# Substitutions in a minibinder against a DUF7768 domain-containing protein

The target is a DUF7768 domain-containing protein.

Target sequence: MAEFNHVAKDLQQDKKVVFTAQSCKNFHQRMLICKHAFEQGAVPVNPFNLFGYFLYELVDRDLVRSGNNNLMKRCDELWVYGEISDGVLAEIQMFKESGKPLRFFDISNLPAEVKEISKKNLVFEDNIKQYKGSI

Starting binder sequence: MTRTERKYAYQQMKDLVFMAEQAEDDDDEKSADEIRAAMKKAIEDAIAMGATPEFIQKLRRLMQ

Predicted structure:
């Protein structure tokens, strides 16, 4: 019996799987965010690439959020892109409890570049600025 | 501008149009203004990447 081969079988190296957290306000940037994660040697799990914009409300948004939380639990690291919304803050807080690494990225200069930044330089949306100390 | 870059730019503008419609449906003028600024930047980025006038017009038609 002939051996079935395919180029994909040669691409089985272990890589970090990372949850790419981002505000829905950056939905239009989701593909460039994933591009950055791939270029950094990781495999992105991006909720907006997987489910679009909250699955376009074909189900309750909270069901999509629950799905995102379940995917995040299975990731090796949390990579946070852009400004911190309330949803992203919640993801940061939940992921911190796991003890797994968090990394933060400034996307204000997309498409030209993505820069890694420290949490001290994070930009919080106005409605959650009082929570800067919680991360 | 490469074929891949055109595919991305076109999809990005469709996303921005969708986001603007959502912001307008929610009566969120601040978000709508920010999204329209992002549409303008997307056009400027496409021009900088060498988009033809025909492709720029295609993007602008989506904005309508």

All structures and binding outcomes described here are predicted by computation rather than measured.

Step 1. The starting binder is the first template, the design to beat. D45N removes the charge from a helix 2 aspartate that rests against target P111. Per the model, the substitution probably leaves affinity about the same, and the template is kept. N45 still meets P111, suggesting that this contact needs no charge. Elsewhere, binder K41 loses its hydrogen bond to target L110, while binder Y8 gains one to target Q29 and binder Q12 settles against target H28.

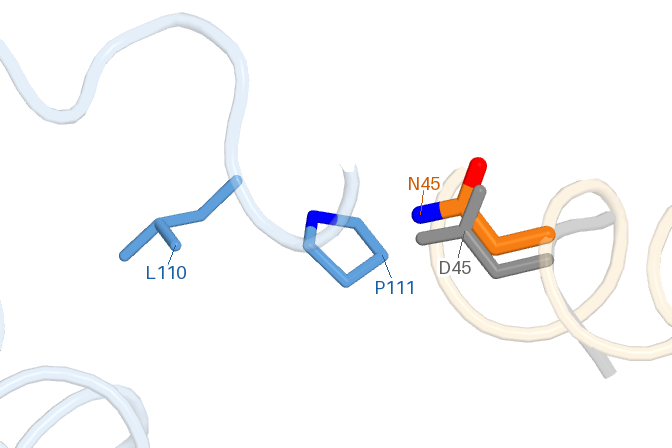
D45N beside target L110 and P111, with the old side chain gray, the new one orange and target residues blue. Dashes in these pictures mark polar contacts in a single prediction; a bond that most other predictions lack is treated as absent in the text.

Step 2. Here K41V is examined, replacing a helix 2 lysine that hydrogen-bonds to the backbone of target L110. Predicted binding is diminished, so K41 stays. V41 makes no lasting contact with the target, probably because its side chain is short and cannot donate a hydrogen bond.

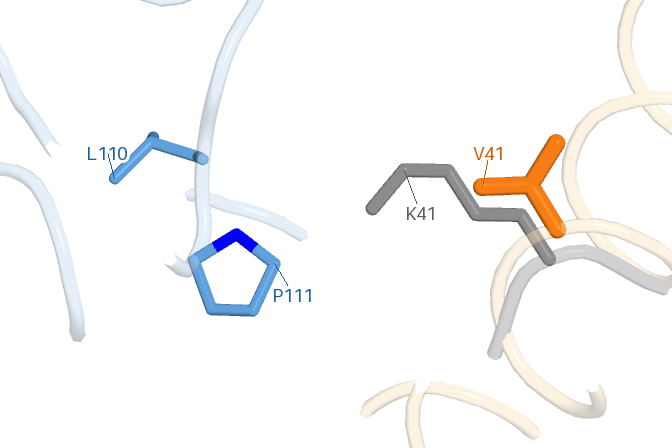
K41V with target L110 and P111.

Step 3. D15I replaces a helix 1 aspartate that lies against target F27 and H28 and forms a salt bridge with target R30. The variant is predicted to be strongly affinity-lowering and is set aside. The binder can no longer be placed reliably on the target. A likely reason is that isoleucine offers the positively charged arginine no partner.

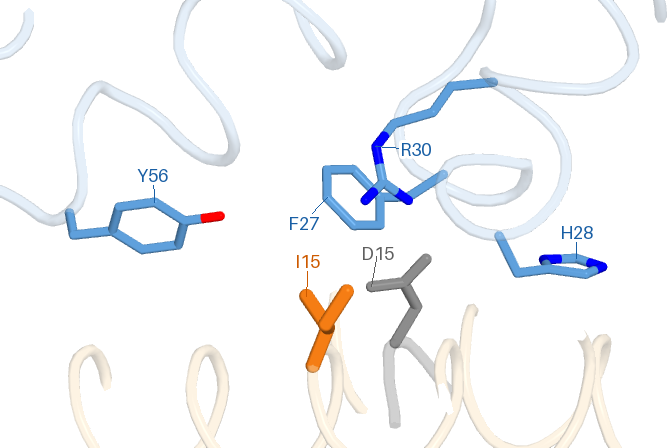
D15I among target F27, H28, R30 and Y56.

Step 4. I35T puts a smaller, polar side chain at a helix 2 position with no stable target contact. Per the model, it probably boosts affinity, and the variant becomes the template. T35 does not engage the target either, so the contacts leave the gain unexplained.

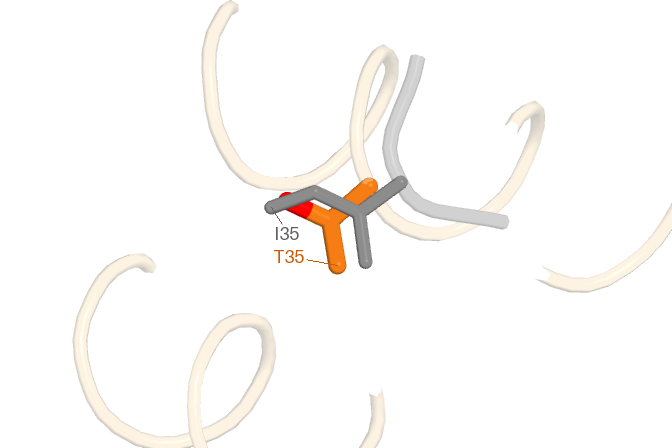
I35T, with no target residue near enough to draw.

Step 5. Here L16K is examined, at a helix 1 leucine that leans on target H28. Predicted binding is greatly diminished, and the template keeps L16. No dependable bound arrangement emerges. The histidine ring probably favors a nonpolar neighbor here, and partly burying a lysine's charge would be costly.

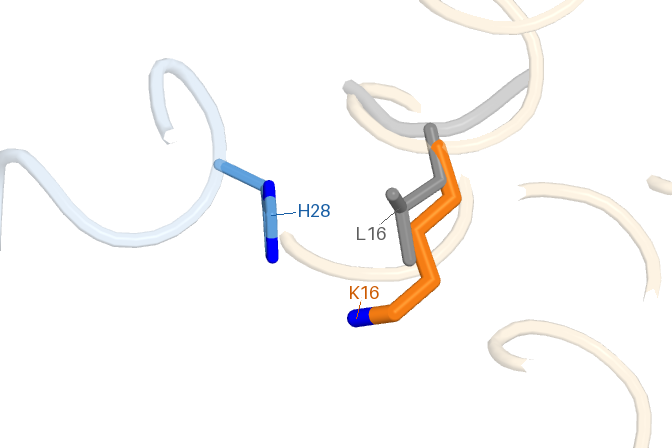
L16K beside target H28.

Step 6. K30E+D45E alters two helix 2 residues: K30 grazes target D126, and D45 rests on target P111. The variant is predicted to be affinity-lowering and is dropped. E30 has no lasting target contact, while E45 still meets P111. Hydrogen bonds from binder Q12 to target Q29 and from binder K41 to the target L110 backbone disappear. These losses may explain the decline, but neither substitution can be singled out.

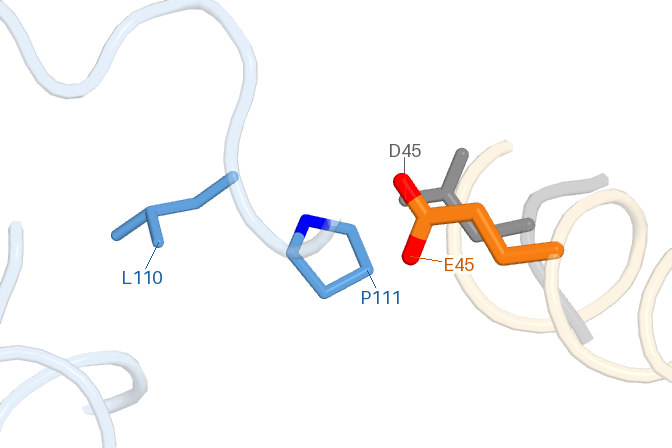
D45E with target L110 and P111.

Step 7. L16F+E34A enlarges the leucine beside target H28 and trims a helix 2 glutamate that forms a salt bridge with target K25. Per the model, the pair probably lowers affinity sharply, so the template stands. F16 still touches H28, but A34 cannot keep the bridge. Binder Q22 gains contact with target Y53, while binder Q12, M19 and K41 lose their links to target Q29, K25 and L110, respectively. The bulkier ring, the missing charge or both may shift how the binder sits.

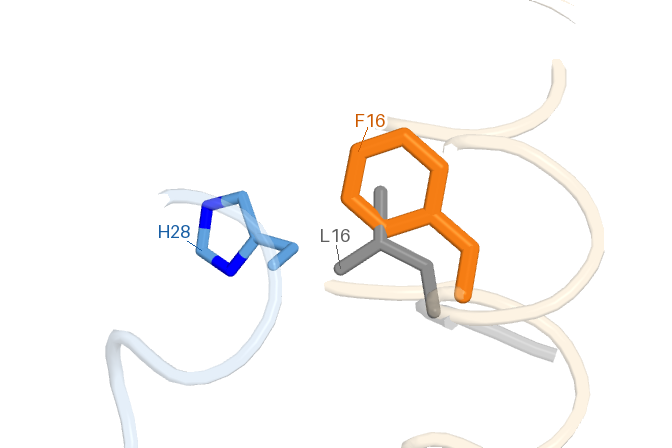
L16F beside target H28.

Step 8. Here A20L+E44N is examined, at positions in helices 1 and 2 that make no persistent target contact. Predicted binding is enhanced, and both substitutions enter the template. Neither new residue engages the target. An effect on the binder's own fold is possible, but the contacts reveal neither the cause nor which substitution matters.

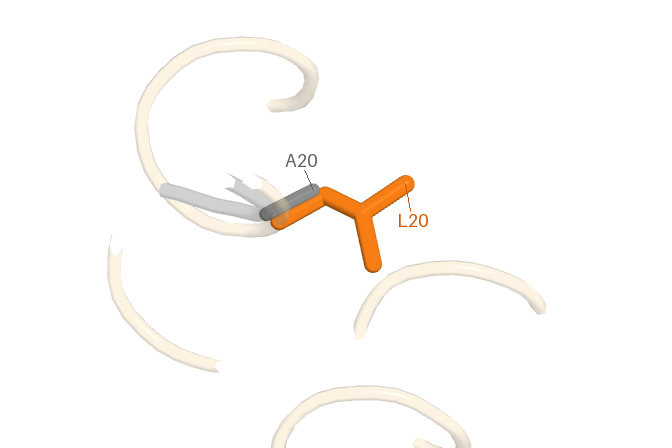
A20L, with no target residue close enough to show.

Step 9. F18W enlarges a helix 1 aromatic residue that nestles against target Y53 and Y56. The variant is predicted to be affinity-lowering, so F18 stays. W18 touches the same tyrosines, leaving no lost contact to explain the result. The larger indole may simply fit them less well than a phenyl ring does.

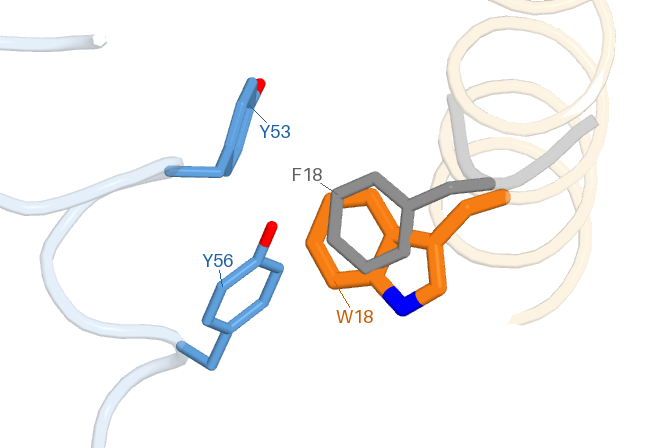
F18W with target Y53 and Y56.

Step 10. F18W+R60K combines the same change beside target Y53 and Y56 with one at a helix 3 arginine that has no stable target contact. Per the model, the pair probably lowers affinity, and the template is unchanged. W18 again meets both tyrosines, and K60 finds no partner on the target. Given step 9, the tryptophan is the likelier cause.

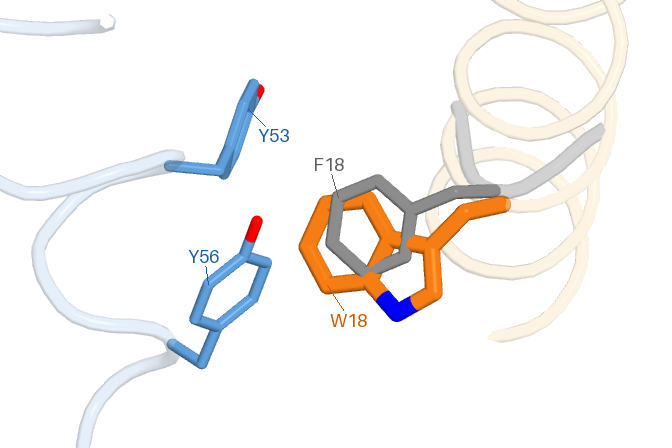
F18W in the paired variant, with target Y53 and Y56.

Step 11. Here Y8I is examined, replacing a helix 1 tyrosine that, in the current template, lies against target M31. Predicted binding is greatly enhanced, and I8 joins the template. The isoleucine contacts both M31 and L32 of the target. Binder M49 also reaches target P111, while binder M19 leaves target H28. A compact, branched hydrocarbon probably suits the nonpolar patch better than a large ring with a hydroxyl group, and may let the binder settle differently.

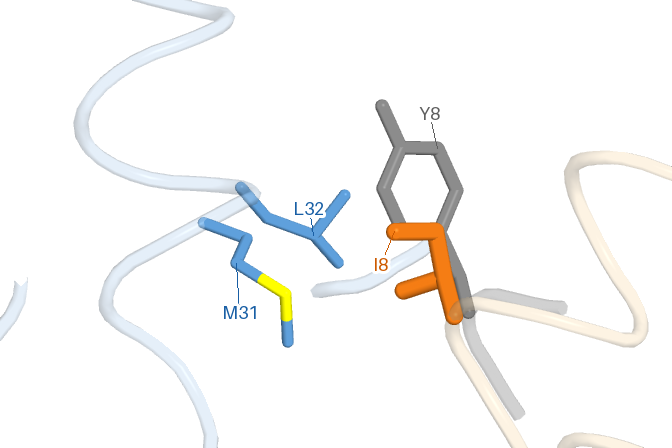
Y8I with target M31 and L32.

Step 12. I8K+M19Q makes two helix 1 positions polar: I8 sits on target M31 and L32, and M19 on target K25 and F27. The variant is predicted to be strongly affinity-lowering and is discarded. Its placement on the target is too uncertain to assign contacts. Loss of hydrophobic packing is a plausible cause, though the share of each substitution is unknown.

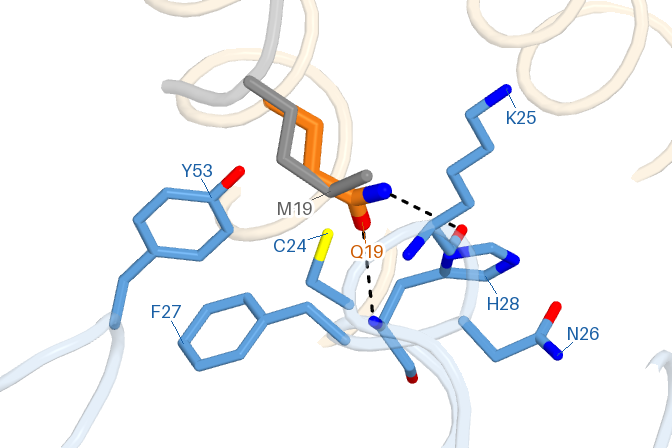
M19Q among target C24, K25, N26, F27, H28 and Y53.

Step 13. Q12T+Q22Y replaces two helix 1 glutamines. Q12 lies against target H28 and hydrogen-bonds to its backbone and to target Q29, whereas Q22 only brushes target E57. Per the model, the pair probably lowers affinity, and both glutamines stay. T12 touches H28 but makes neither hydrogen bond. Y22 rests against target Y53 and E57 and hydrogen-bonds to target E57 and R61. These additions may fail to repay the loss at position 12, although the two effects are not separated.

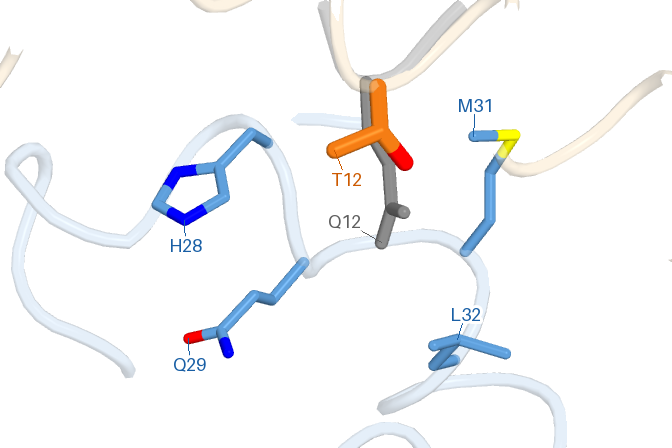
Q12T with target H28, Q29, M31 and L32.

Step 14. Here I8Y+M49A is examined, replacing the isoleucine on target M31 and L32 and the helix 2 methionine on target P111. Predicted binding is greatly diminished, and the template is retained. Y8 touches target M31 and L32 and hydrogen-bonds to the target H28 backbone, while binder Q12 loses its own bond to that backbone. A49 no longer reaches P111. Binder M19 regains target H28, and binder E34 pairs with target K25. Step 11 suggests that the tyrosine accounts for much of the decline, probably through shape, since it meets the same nonpolar residues as isoleucine. The cost of M49A alone is unknown.

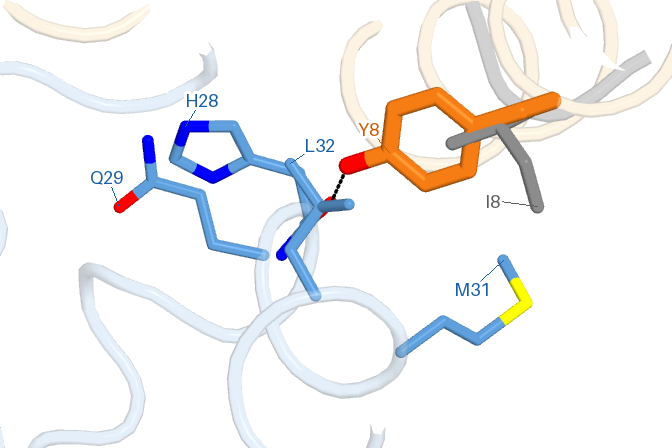
I8Y with target H28, Q29, M31 and L32.

Step 15. Q12N removes one methylene group from the glutamine that hydrogen-bonds to target Q29 and the target H28 backbone. The variant is predicted to be strongly affinity-lowering, so Q12 stays. N12 still lies against H28 but makes neither bond. Binder M49 also loses target P111, although binder E34 gains a salt bridge with target K25. As with threonine, the side chain is probably too short to bring its polar group to these partners.

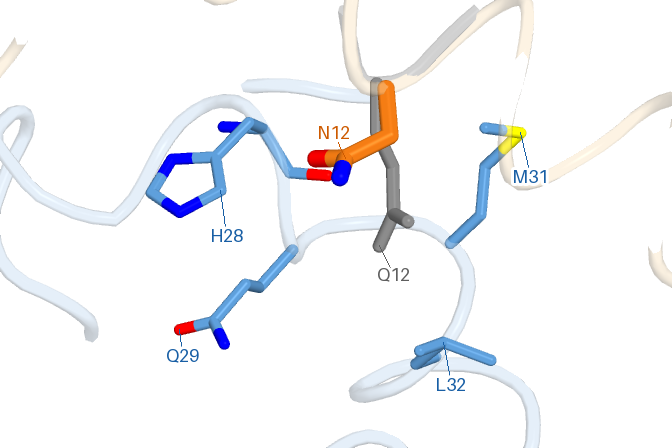
Q12N with target H28, Q29, M31 and L32.

Step 16. D15N neutralizes the aspartate that pairs with target R30 and rests on target F27 and H28. Per the model, it probably lowers affinity sharply, and the template keeps D15. N15 preserves the packing, but a hydrogen bond to R30 replaces the salt bridge. A new bridge between binder E34 and target K25 does not compensate. Since both the similarly shaped asparagine and the nonpolar isoleucine fare poorly, the negative charge appears to be what matters.

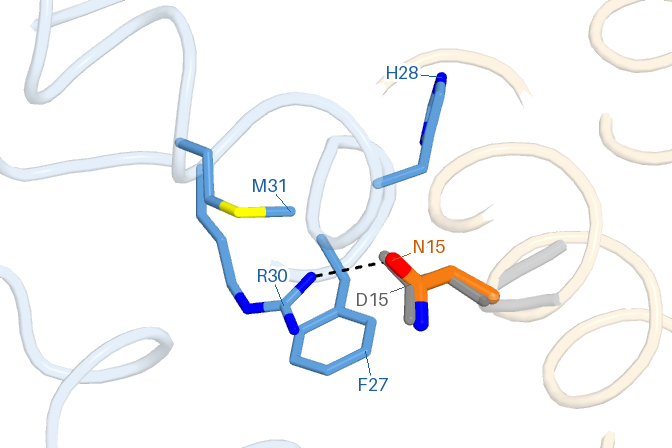
D15N among target F27, H28, R30 and M31.

The best design overall is the template from step 11, which carries Y8I+A20L+I35T+E44N. It is predicted to bind far better than the starting binder, and its interface is modelled with confidence.

Final binder sequence: MTRTERKIAYQQMKDLVFMLEQAEDDDDEKSADETRAAMKKAINDAIAMGATPEFIQKLRRLMQ

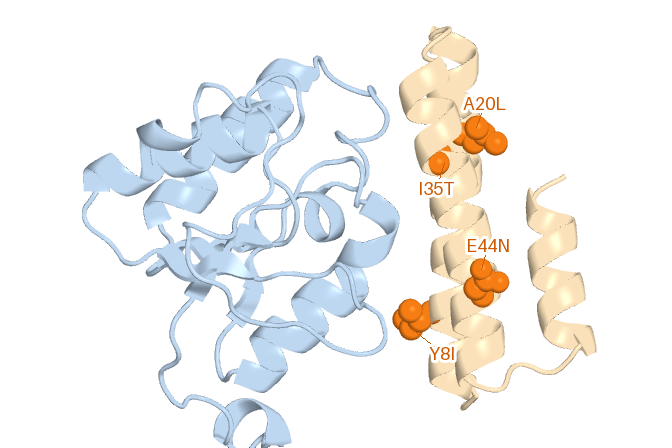
The whole final complex, with the target pale blue, the binder pale orange and side chains that differ from the start as orange spheres.

For this target, the predictions favor an interface carried mainly by binder helix 1. Its nonpolar positions do best with a compact isoleucine at 8 against target M31 and L32, leucine at 16 against target H28, and phenylalanine at 18 against target Y53 and Y56. Binder M19 adds packing on target K25 and F27, as does binder Q11 on target M31. The key polar positions call for a negatively charged aspartate at 15 to pair with target R30, and a glutamine at 12 long enough to reach target Q29 and the H28 backbone.

On helix 2, the predictions favor a long hydrogen-bond donor at 41 for the target L110 backbone. Binder D45 and M49 rest on target P111, with asparagine tolerated at 45. Binder T35 and the pair L20 and N44 are also favored, despite making no lasting target contact.

The predictions argue against removing the charge at binder position 15, shortening 12 or 41, placing lysine at 16, or using bulkier aromatic rings at 8 and 18. Making 8 and 19 polar together is also disfavored. Extra contacts, such as those from binder Y22 or E34, do not ensure better predicted binding when the central interactions are weakened.